The starting design was an antibody Fv directed at a DUF3263 domain-containing protein from Microbacteriaceae.

Target sequence, possibly one domain of the protein: MGEAERAGADGTPVGPAPATGLSDRDRAVLDFEARGWKHAGAKEQAIRSQFGLSAARYYQLLGRVIESPAALVHDPMLVRRLQRVRADRLEARTERLRPPR

Starting design: VH: QVQLVQSGAEVKKPGASVKVSCKASGYTFTDDDINWVRQATGQGLEWMGWIDPESGSTGYAQKFQGRVTMTRNTSISTAYMELSSLRSEDTAVYYCARPPDDYPPPLFDYWGQGTTVTVSS VL: QSVLTQPPSVSAAPGQKVTISCSGSSSNIGNKLVSWYQQLPGTAPKLLIYDNSERPSGIPDRFSGSKSGTSATLGITGLQTGDEADYYCGTLDSSSSPGFVFGGGTKLTVL

This is the structural model for those sequences.
Amino acid sequence: MGEAERAGADGTPVGPAPATGLSDRDRAVLDFEARGWKHAGAKEQAIRSQFGLSAARYYQLLGRVIESPAALVHDPMLVRRLQRVRADRLEARTERLRPPR
Amino acid sequence: QVQLVQSGAEVKKPGASVKVSCKASGYTFTDDDINWVRQATGQGLEWMGWIDPESGSTGYAQKFQGRVTMTRNTSISTAYMELSSLRSEDTAVYYCARPPDDYPPPLFDYWGQGTTVTVSS
Amino acid sequence: QSVLTQPPSVSAAPGQKVTISCSGSSSNIGNKLVSWYQQLPGTAPKLLIYDNSERPSGIPDRFSGSKSGTSATLGITGLQTGDEADYYCGTLDSSSSPGFVFGGGTKLTVL
Repeated sequence: MGEAERAGADGTPVGPAPATGLSDRDRAVLDFEARGWKHAGAKEQAIRSQFGLSAARYYQLLGRVIESPAALVHDPMLVRRLQRVRADRLEARTERLRPPR
Repeated sequence: QVQLVQSGAEVKKPGASVKVSCKASGYTFTDDDINWVRQATGQGLEWMGWIDPESGSTGYAQKFQGRVTMTRNTSISTAYMELSSLRSEDTAVYYCARPPDDYPPPLFDYWGQGTTVTVSS
Repeated sequence: QSVLTQPPSVSAAPGQKVTISCSGSSSNIGNKLVSWYQQLPGTAPKLLIYDNSERPSGIPDRFSGSKSGTSATLGITGLQTGDEADYYCGTLDSSSSPGFVFGGGTKLTVL
């Protein structure tokens, strides 16, 4: 899909639209996740190198990216896997915070 | 309103150290990295490193590794950059900077006013 | 050698178009998001373009950014005398010195 450029009909500034509706940032995040990471320490170092972010800030970004409809269209198997992993981790954190009886 | 206010100009001799402060206001200081960038007179921008104010973790450009130390005091929302073994080539304006609101990738949208450091013999 | 290479200067007449190039490698521009900064004399830099091609609020659409392979380009149309400034590209670099890098800067003169 080729790059498209348009001007806003009402005179407001409009930059180039992404070719697939997937922004360059979202694509970079999905490409990074597609590499397959086995070790958290190595992934966190790579996150700093690739994105300049702490792990916490990166996972906030990832959460927003995988909820994007354009991301799901781009790589549905990856995105659905990442959504499941995030949901499982949220459930596990809730179980750990439950007070003992 | 986000503000980054830096300490005043410094004049130093070669071999000394300088410590520049950057006081943040208008946001939660620990939410965003602080980056340090310098610029010699008539020269380009040069990234020096970052600090994560929450953890105190740092990353330095290779050129400054061993001479730069970045720290912070979260109780007064202030970041610091200390450069040691100063040389005349370290004469520059030193800036602190932070990314845009709600934008996690490293960008420099809010800048301090700059601190001029002059190294002369 | 500079990691990101920009022409030292460019010039064009008011109303014209100019482009400013930024050449890097697969360890930076080819694999990372590019930003551009405008610096007027005596002031701190101003964020002009982020995520290769996005404009912050308040930046007019006559400023544009693009990236192809290991090169990025800043485009400025409808040149005004107020556009005279130094322009810097910037991106992350994962080579032997991981971290953020700026290009050497380009001085734009509007004649």

All structures and binding outcomes here were computed, and none was measured. Binder residues are marked HC (heavy chain) or LC (light chain), and numbering runs sequentially along each chain.

In the starting model, target R57 formed salt bridges with HC D33 and D52 and hydrogen bonds with the backbone of HC T30 and D31. HC W50 lay against target R48. In CDR-H3, HC Y103 rested on target R25, HC P104 on target L53 and L61, and HC P106 on target G52. LC N31 and K32 met target Q50, LC L33 covered target D24 and R25, LC N52 hydrogen-bonded to target D24, and LC L92 sat against target F51 and G52.

Trial 1 was LC S94K in CDR-L3, where the serine only grazed target S49. The substitution appeared to impair predicted binding. The variant could not be placed reliably, so contacts offered no explanation, although a lysine might have been repelled by nearby target R35. The starting design remained the parent.

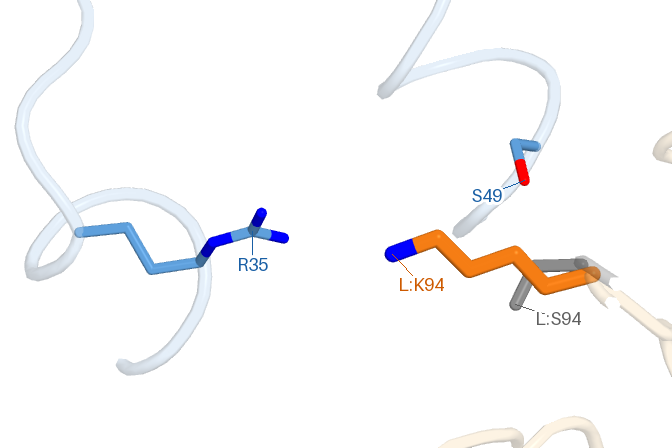
LC S94K laid onto the parent's pose near target R35 and S49, with the old side chain gray, the new one orange and target residues blue. In every panel, a dashed line is a polar contact in that particular model; the discussion ignores those that don't recur across predictions.

Trial 2 was HC Y103I, replacing the CDR-H3 tyrosine that rested on target R25. Edited this way, the binder was predicted to bind more strongly. The isoleucine hardly reached target R25, but the pose shifted, and that arginine gained a salt bridge with LC D51 and a backbone hydrogen bond with HC P104. HC D33 and D52 lost their salt bridges to target R57. Removing the bulky ring may have let target R25 reach better polar partners. This variant became the parent.

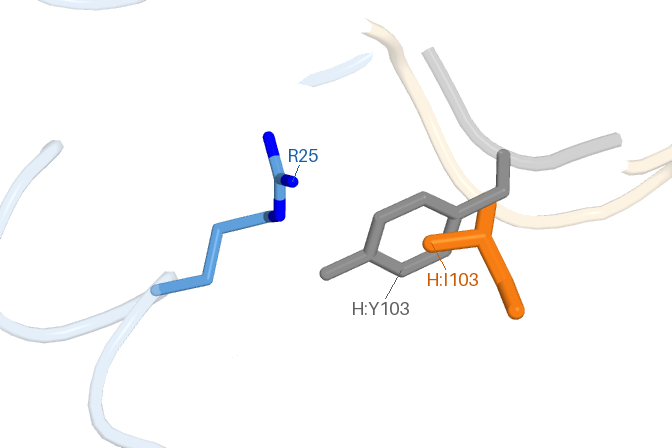
HC Y103I beside target R25.

Trial 3, LC L33E, changed the CDR-L1 leucine lying over target D24 and R25. Within the binder, this change sharply decreased predicted affinity, and no dependable pose emerged. A likely cause was the exchange of a nonpolar packing surface for a charged group that is costly to shield from water.

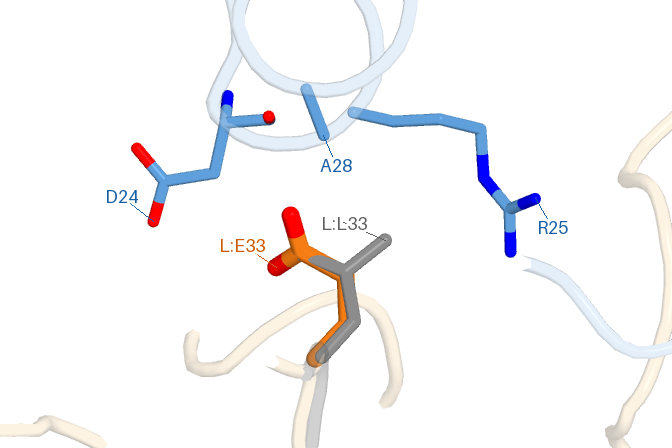
LC L33E laid onto the parent's pose, with target D24, R25 and A28.

Trial 4 was LC N31S, at a CDR-L1 asparagine that made a backbone hydrogen bond to target Q50. With this substitution, computed affinity stayed about where it was. Serine kept the same bond, which presumably depended little on the side chain. The substitution was not carried forward.

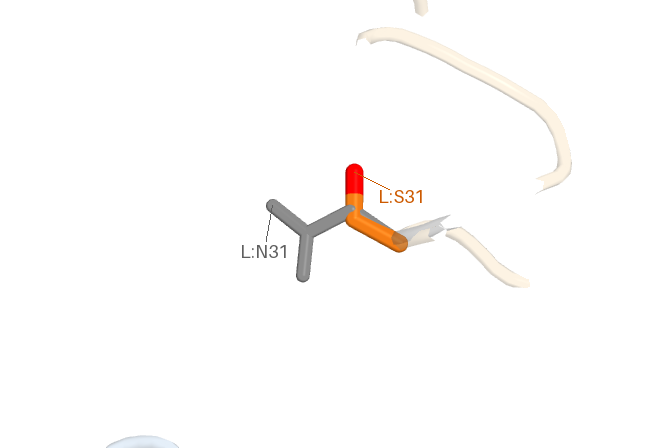
LC N31S, with the parent laid onto the new pose and no target residue close enough to draw.

Trial 5 was HC D33W in CDR-H1. In the current parent, this aspartate formed a salt bridge with target R48. In the variant, the modelled interaction was greatly weakened, and the binder's placement was uncertain. Tryptophan could not supply the negative charge, and its large ring may also have crowded the site.

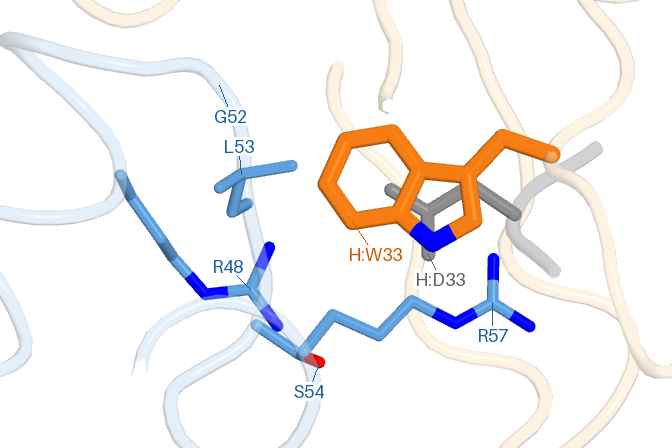
HC D33W with target R48, G52, L53, S54 and R57.

Trial 6, LC D51E, lengthened the CDR-L2 aspartate that lay against target R25 and paired with its charge. The substitution appeared to impair binding in the prediction. Glutamate kept the packing and the salt bridge, but the pose moved. HC P104 lost its backbone hydrogen bond to target R25, while HC T30 gained one to target R57. The extra methylene probably disturbed the fit around target R25 despite the conserved charge.

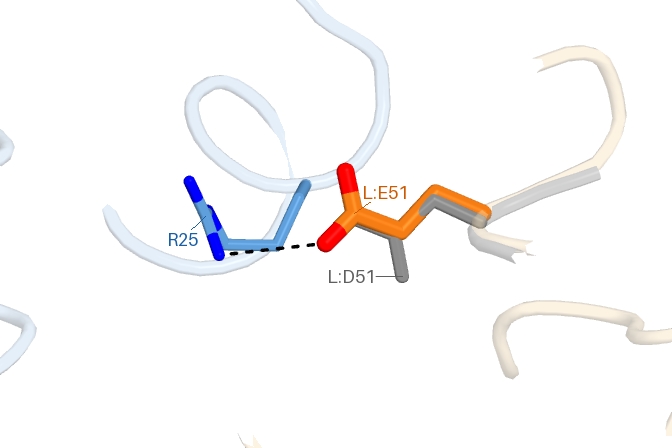
LC D51E beside target R25.

Trial 7 was LC D51Y, at the same salt-bridge partner of target R25. With tyrosine there, the binder was expected to bind far less strongly. The ring still lay against the arginine, but the salt bridge was gone, suggesting that packing alone could not stand in for the charge.

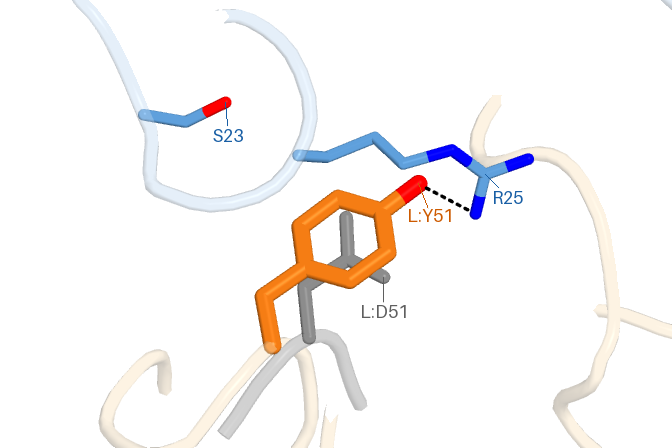
LC D51Y with target S23 and R25.

Trial 8, LC L33K, returned to the leucine covering target D24 and R25. The change greatly decreased the binder's computed affinity and left it without a reliable pose. Lysine might in principle have paired with target D24, but charges of either sign had now fared badly, which pointed to a need for nonpolar contact.

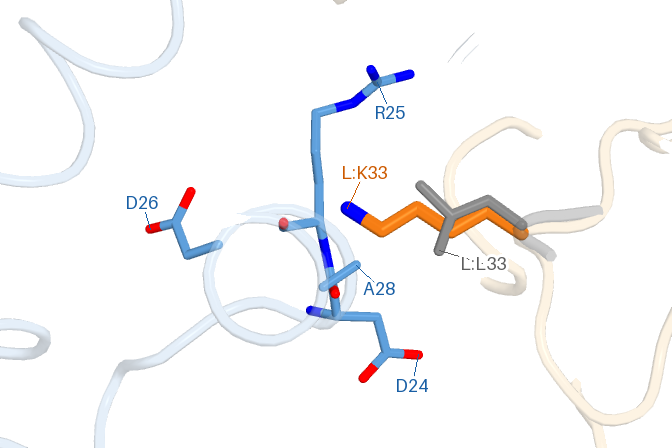
LC L33K laid onto the parent's pose, with target D24, R25, D26 and A28.

Trial 9 was LC K32S, at the CDR-L1 lysine that leaned on target Q50. With this substitution, predicted affinity fell. Serine only brushed target Q50, and LC N31 lost its backbone hydrogen bond to that residue, although LC L92 gained contact with it. The long lysine side chain may have helped hold the glutamine against the loop.

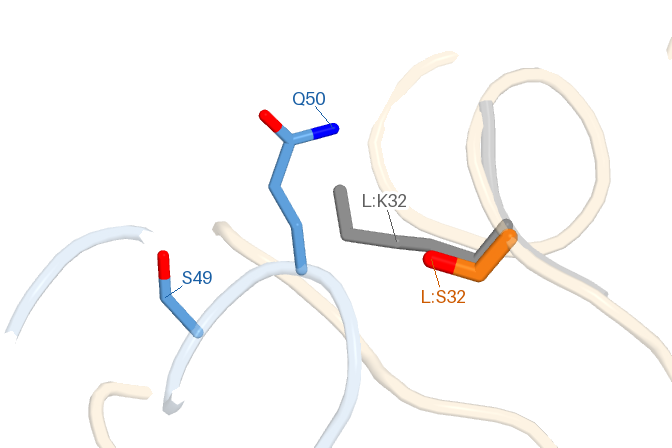
LC K32S with target S49 and Q50.

Trial 10, LC L33F, put an aromatic ring in place of the leucine over target D24 and R25. In this variant, the predicted strength of the interaction was roughly preserved. Phenylalanine kept those contacts and also reached target A28 and F51. The pose shifted, giving target R57 salt bridges with HC D33 and D52 and a backbone hydrogen bond with HC T30. Meanwhile, HC D33 released target R48, and LC N31 lost its bond to target Q50. The gains and losses seemed to cancel, and the parent kept its leucine.

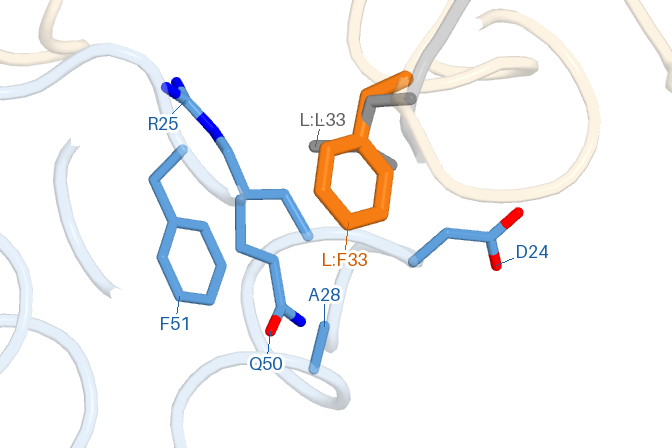
LC L33F with target D24, R25, A28, Q50 and F51.

Trial 11 was LC D51Q, exchanging the aspartate paired with target R25 for a neutral amide. It appeared to impair modelled binding severely, and no trustworthy pose was obtained. Glutamine is about the size of glutamate, which had cost less, so the missing negative charge was the likely source of the larger penalty.

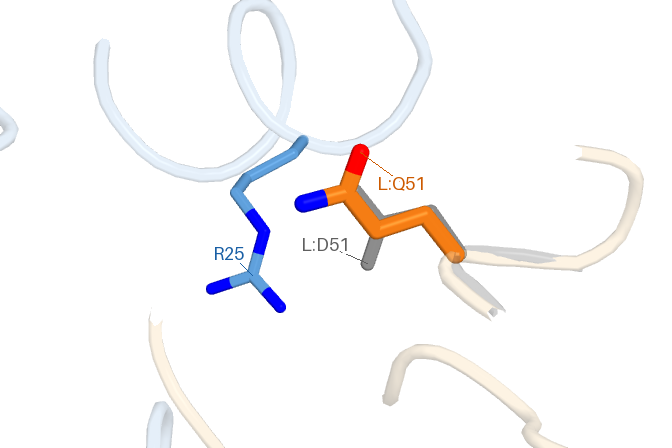
LC D51Q laid onto the parent's pose, beside target R25.

Trial 12 was HC D101P, at a CDR-H3 aspartate with no consistent target contact. So edited, the binder was predicted to bind more strongly. Proline made no consistent contact either, and HC P104 lost touch with target L61, so the contacts did not explain the gain. Proline may have restrained the loop in a suitable shape, or removing the charge may have helped. The variant, HC Y103I/D101P, became the parent.

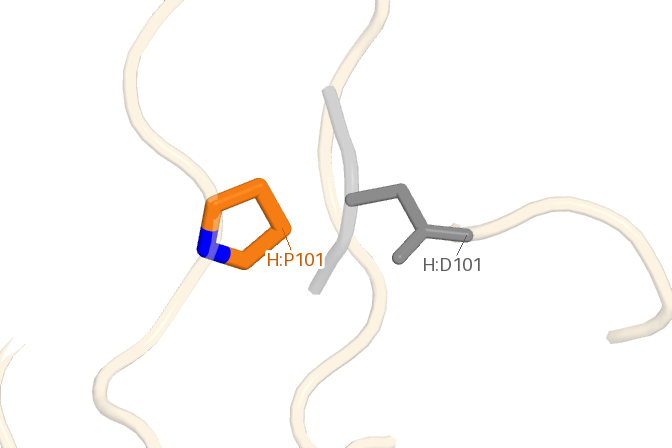
HC D101P, with the earlier binder laid onto the new pose and no target residue close enough to draw.

Trial 13, HC P105G, replaced a CDR-H3 proline that also lacked a lasting contact with the target. Within the binder, the change increased computed affinity. Glycine lightly touched target F51, G52 and L53. Losing the ring and freeing the backbone may have let the loop settle closer to that stretch. HC Y103I/D101P/P105G became the parent.

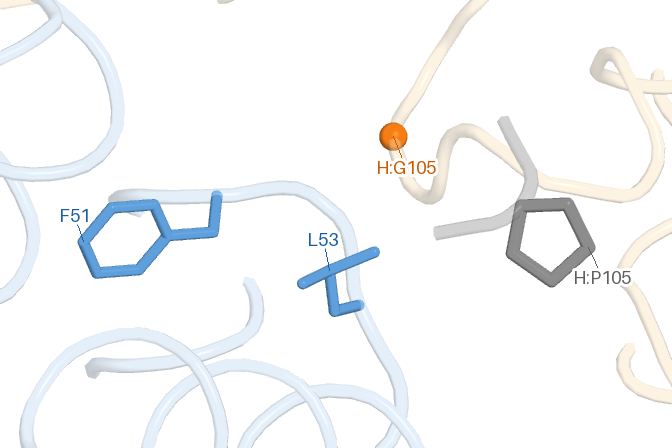
HC P105G near target F51 and L53, with the earlier binder laid onto the new pose.

Trial 14 applied LC L33E to this new parent, whose leucine still covered target D24 and R25. With the substitution, predicted affinity fell steeply. Glutamate lay against target R25 but no longer against target D24. LC N31 lost its bond to target Q50, LC K32 its packing there, and LC D51 its packing against target R25. New contacts of HC P104 with target L61 and LC L92 with target G52 evidently did not compensate. The nonpolar side chain seemed to support the surrounding LC contacts as well as its own.

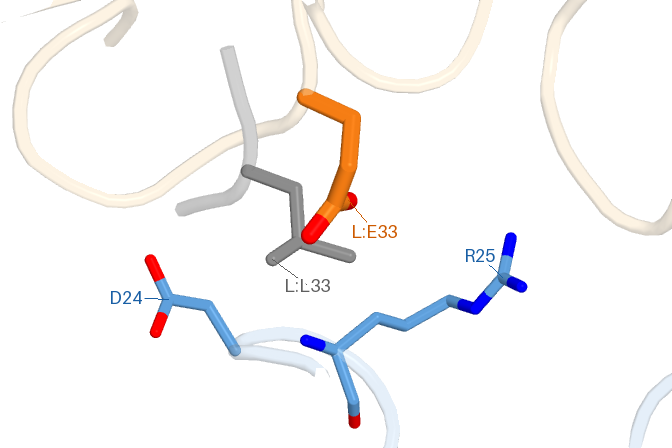
LC L33E with target D24 and R25.

Trial 15 was HC D32L, at a CDR-H1 aspartate that formed a salt bridge with target R57 in the parent. In the variant, the computed interaction was weakened. Leucine made only glancing contact with the arginine. As leucine is broadly similar to aspartate in shape, the lost charge pairing was the probable cause.

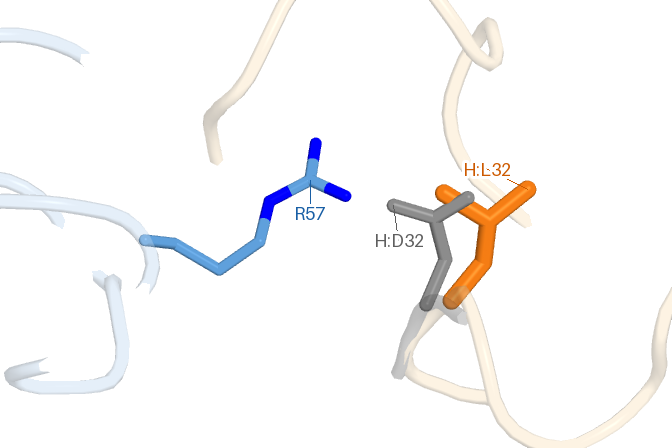
HC D32L beside target R57, with the parent laid onto the new pose.

Trial 16, LC L33H, placed an imidazole where leucine rested on target D24 and R25. It appeared to impair predicted binding greatly. Histidine touched and hydrogen-bonded to target R25 but left target D24, and the pose shifted. The hydrogen bonds from LC N31 to target Q50 and LC N52 to target D24 disappeared, as did the packing of LC D51 against target R25. HC P101 gained a backbone hydrogen bond to target R57, HC P104 met target L61, and LC L92 met target G52. Since phenylalanine had been tolerated in an earlier parent, polarity was a likelier problem than the ring.

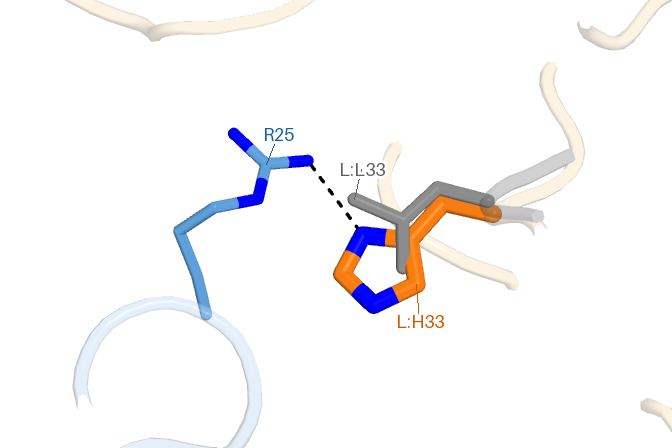
LC L33H beside target R25.

Trial 17 was HC P104W, at the CDR-H3 proline that lay against target L53 and made a backbone hydrogen bond to target R25. The edited binder was expected to bind about as strongly as the parent. Tryptophan kept the backbone bond and traded target L53 for target R57, Q60, L61 and R64. HC D31 gained a salt bridge with target R57, while HC D102 and I103 gained backbone hydrogen bonds to target R64 and R25, respectively. Why the broader contact brought no advantage was unclear, and the substitution was not kept.

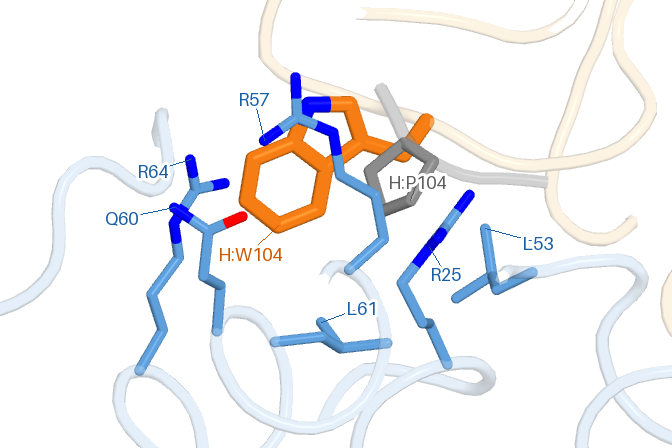
HC P104W with target R25, L53, R57, Q60, L61 and R64.

The best design of the series was HC D101P/Y103I/P105G, with the LC unchanged. Its predicted binding was far better than that of the starting design, and its interface was modelled with confidence.

Final design: VH: QVQLVQSGAEVKKPGASVKVSCKASGYTFTDDDINWVRQATGQGLEWMGWIDPESGSTGYAQKFQGRVTMTRNTSISTAYMELSSLRSEDTAVYYCARPPPDIPGPLFDYWGQGTTVTVSS VL: QSVLTQPPSVSAAPGQKVTISCSGSSSNIGNKLVSWYQQLPGTAPKLLIYDNSERPSGIPDRFSGSKSGTSATLGITGLQTGDEADYYCGTLDSSSSPGFVFGGGTKLTVL

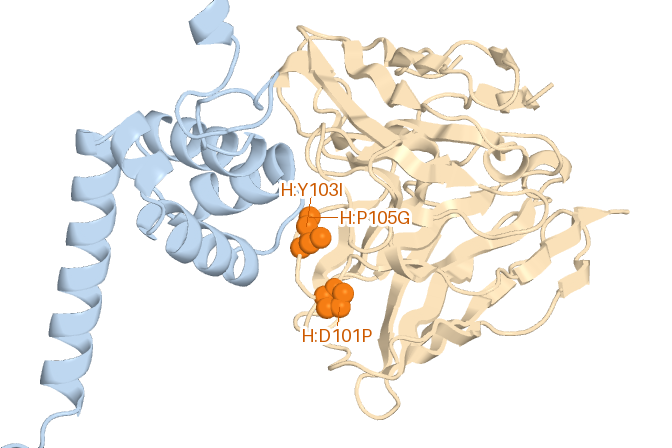
The whole final complex, with the target pale blue, the binder pale orange and the side chains of HC D101P/Y103I/P105G as orange spheres.

Against this target, the predictions favored aspartates facing the arginines: LC D51 for target R25, HC D32 for target R57 and HC D33 for target R48. Every uncharged replacement tried at these positions lowered predicted binding, and at LC 51 even the longer glutamate did so. Over target D24 and R25, they favored a nonpolar side chain at LC 33, either leucine or phenylalanine, and strongly disfavored glutamate, lysine and histidine. At target Q50, the long lysine at LC 32 was preferred to serine, whereas the backbone contact at LC 31 accepted serine. Lysine at LC 94 was best avoided.

In CDR-H3, the predictions favored proline at HC 101, isoleucine at HC 103 and glycine at HC 105. These residues touched the target lightly or not at all, so they probably acted by shaping the loop, which presented the HC P104 backbone to target R25 and lay along target G52 and L53. Extra contact from larger rings at HC 104 or LC 33 brought no predicted gain.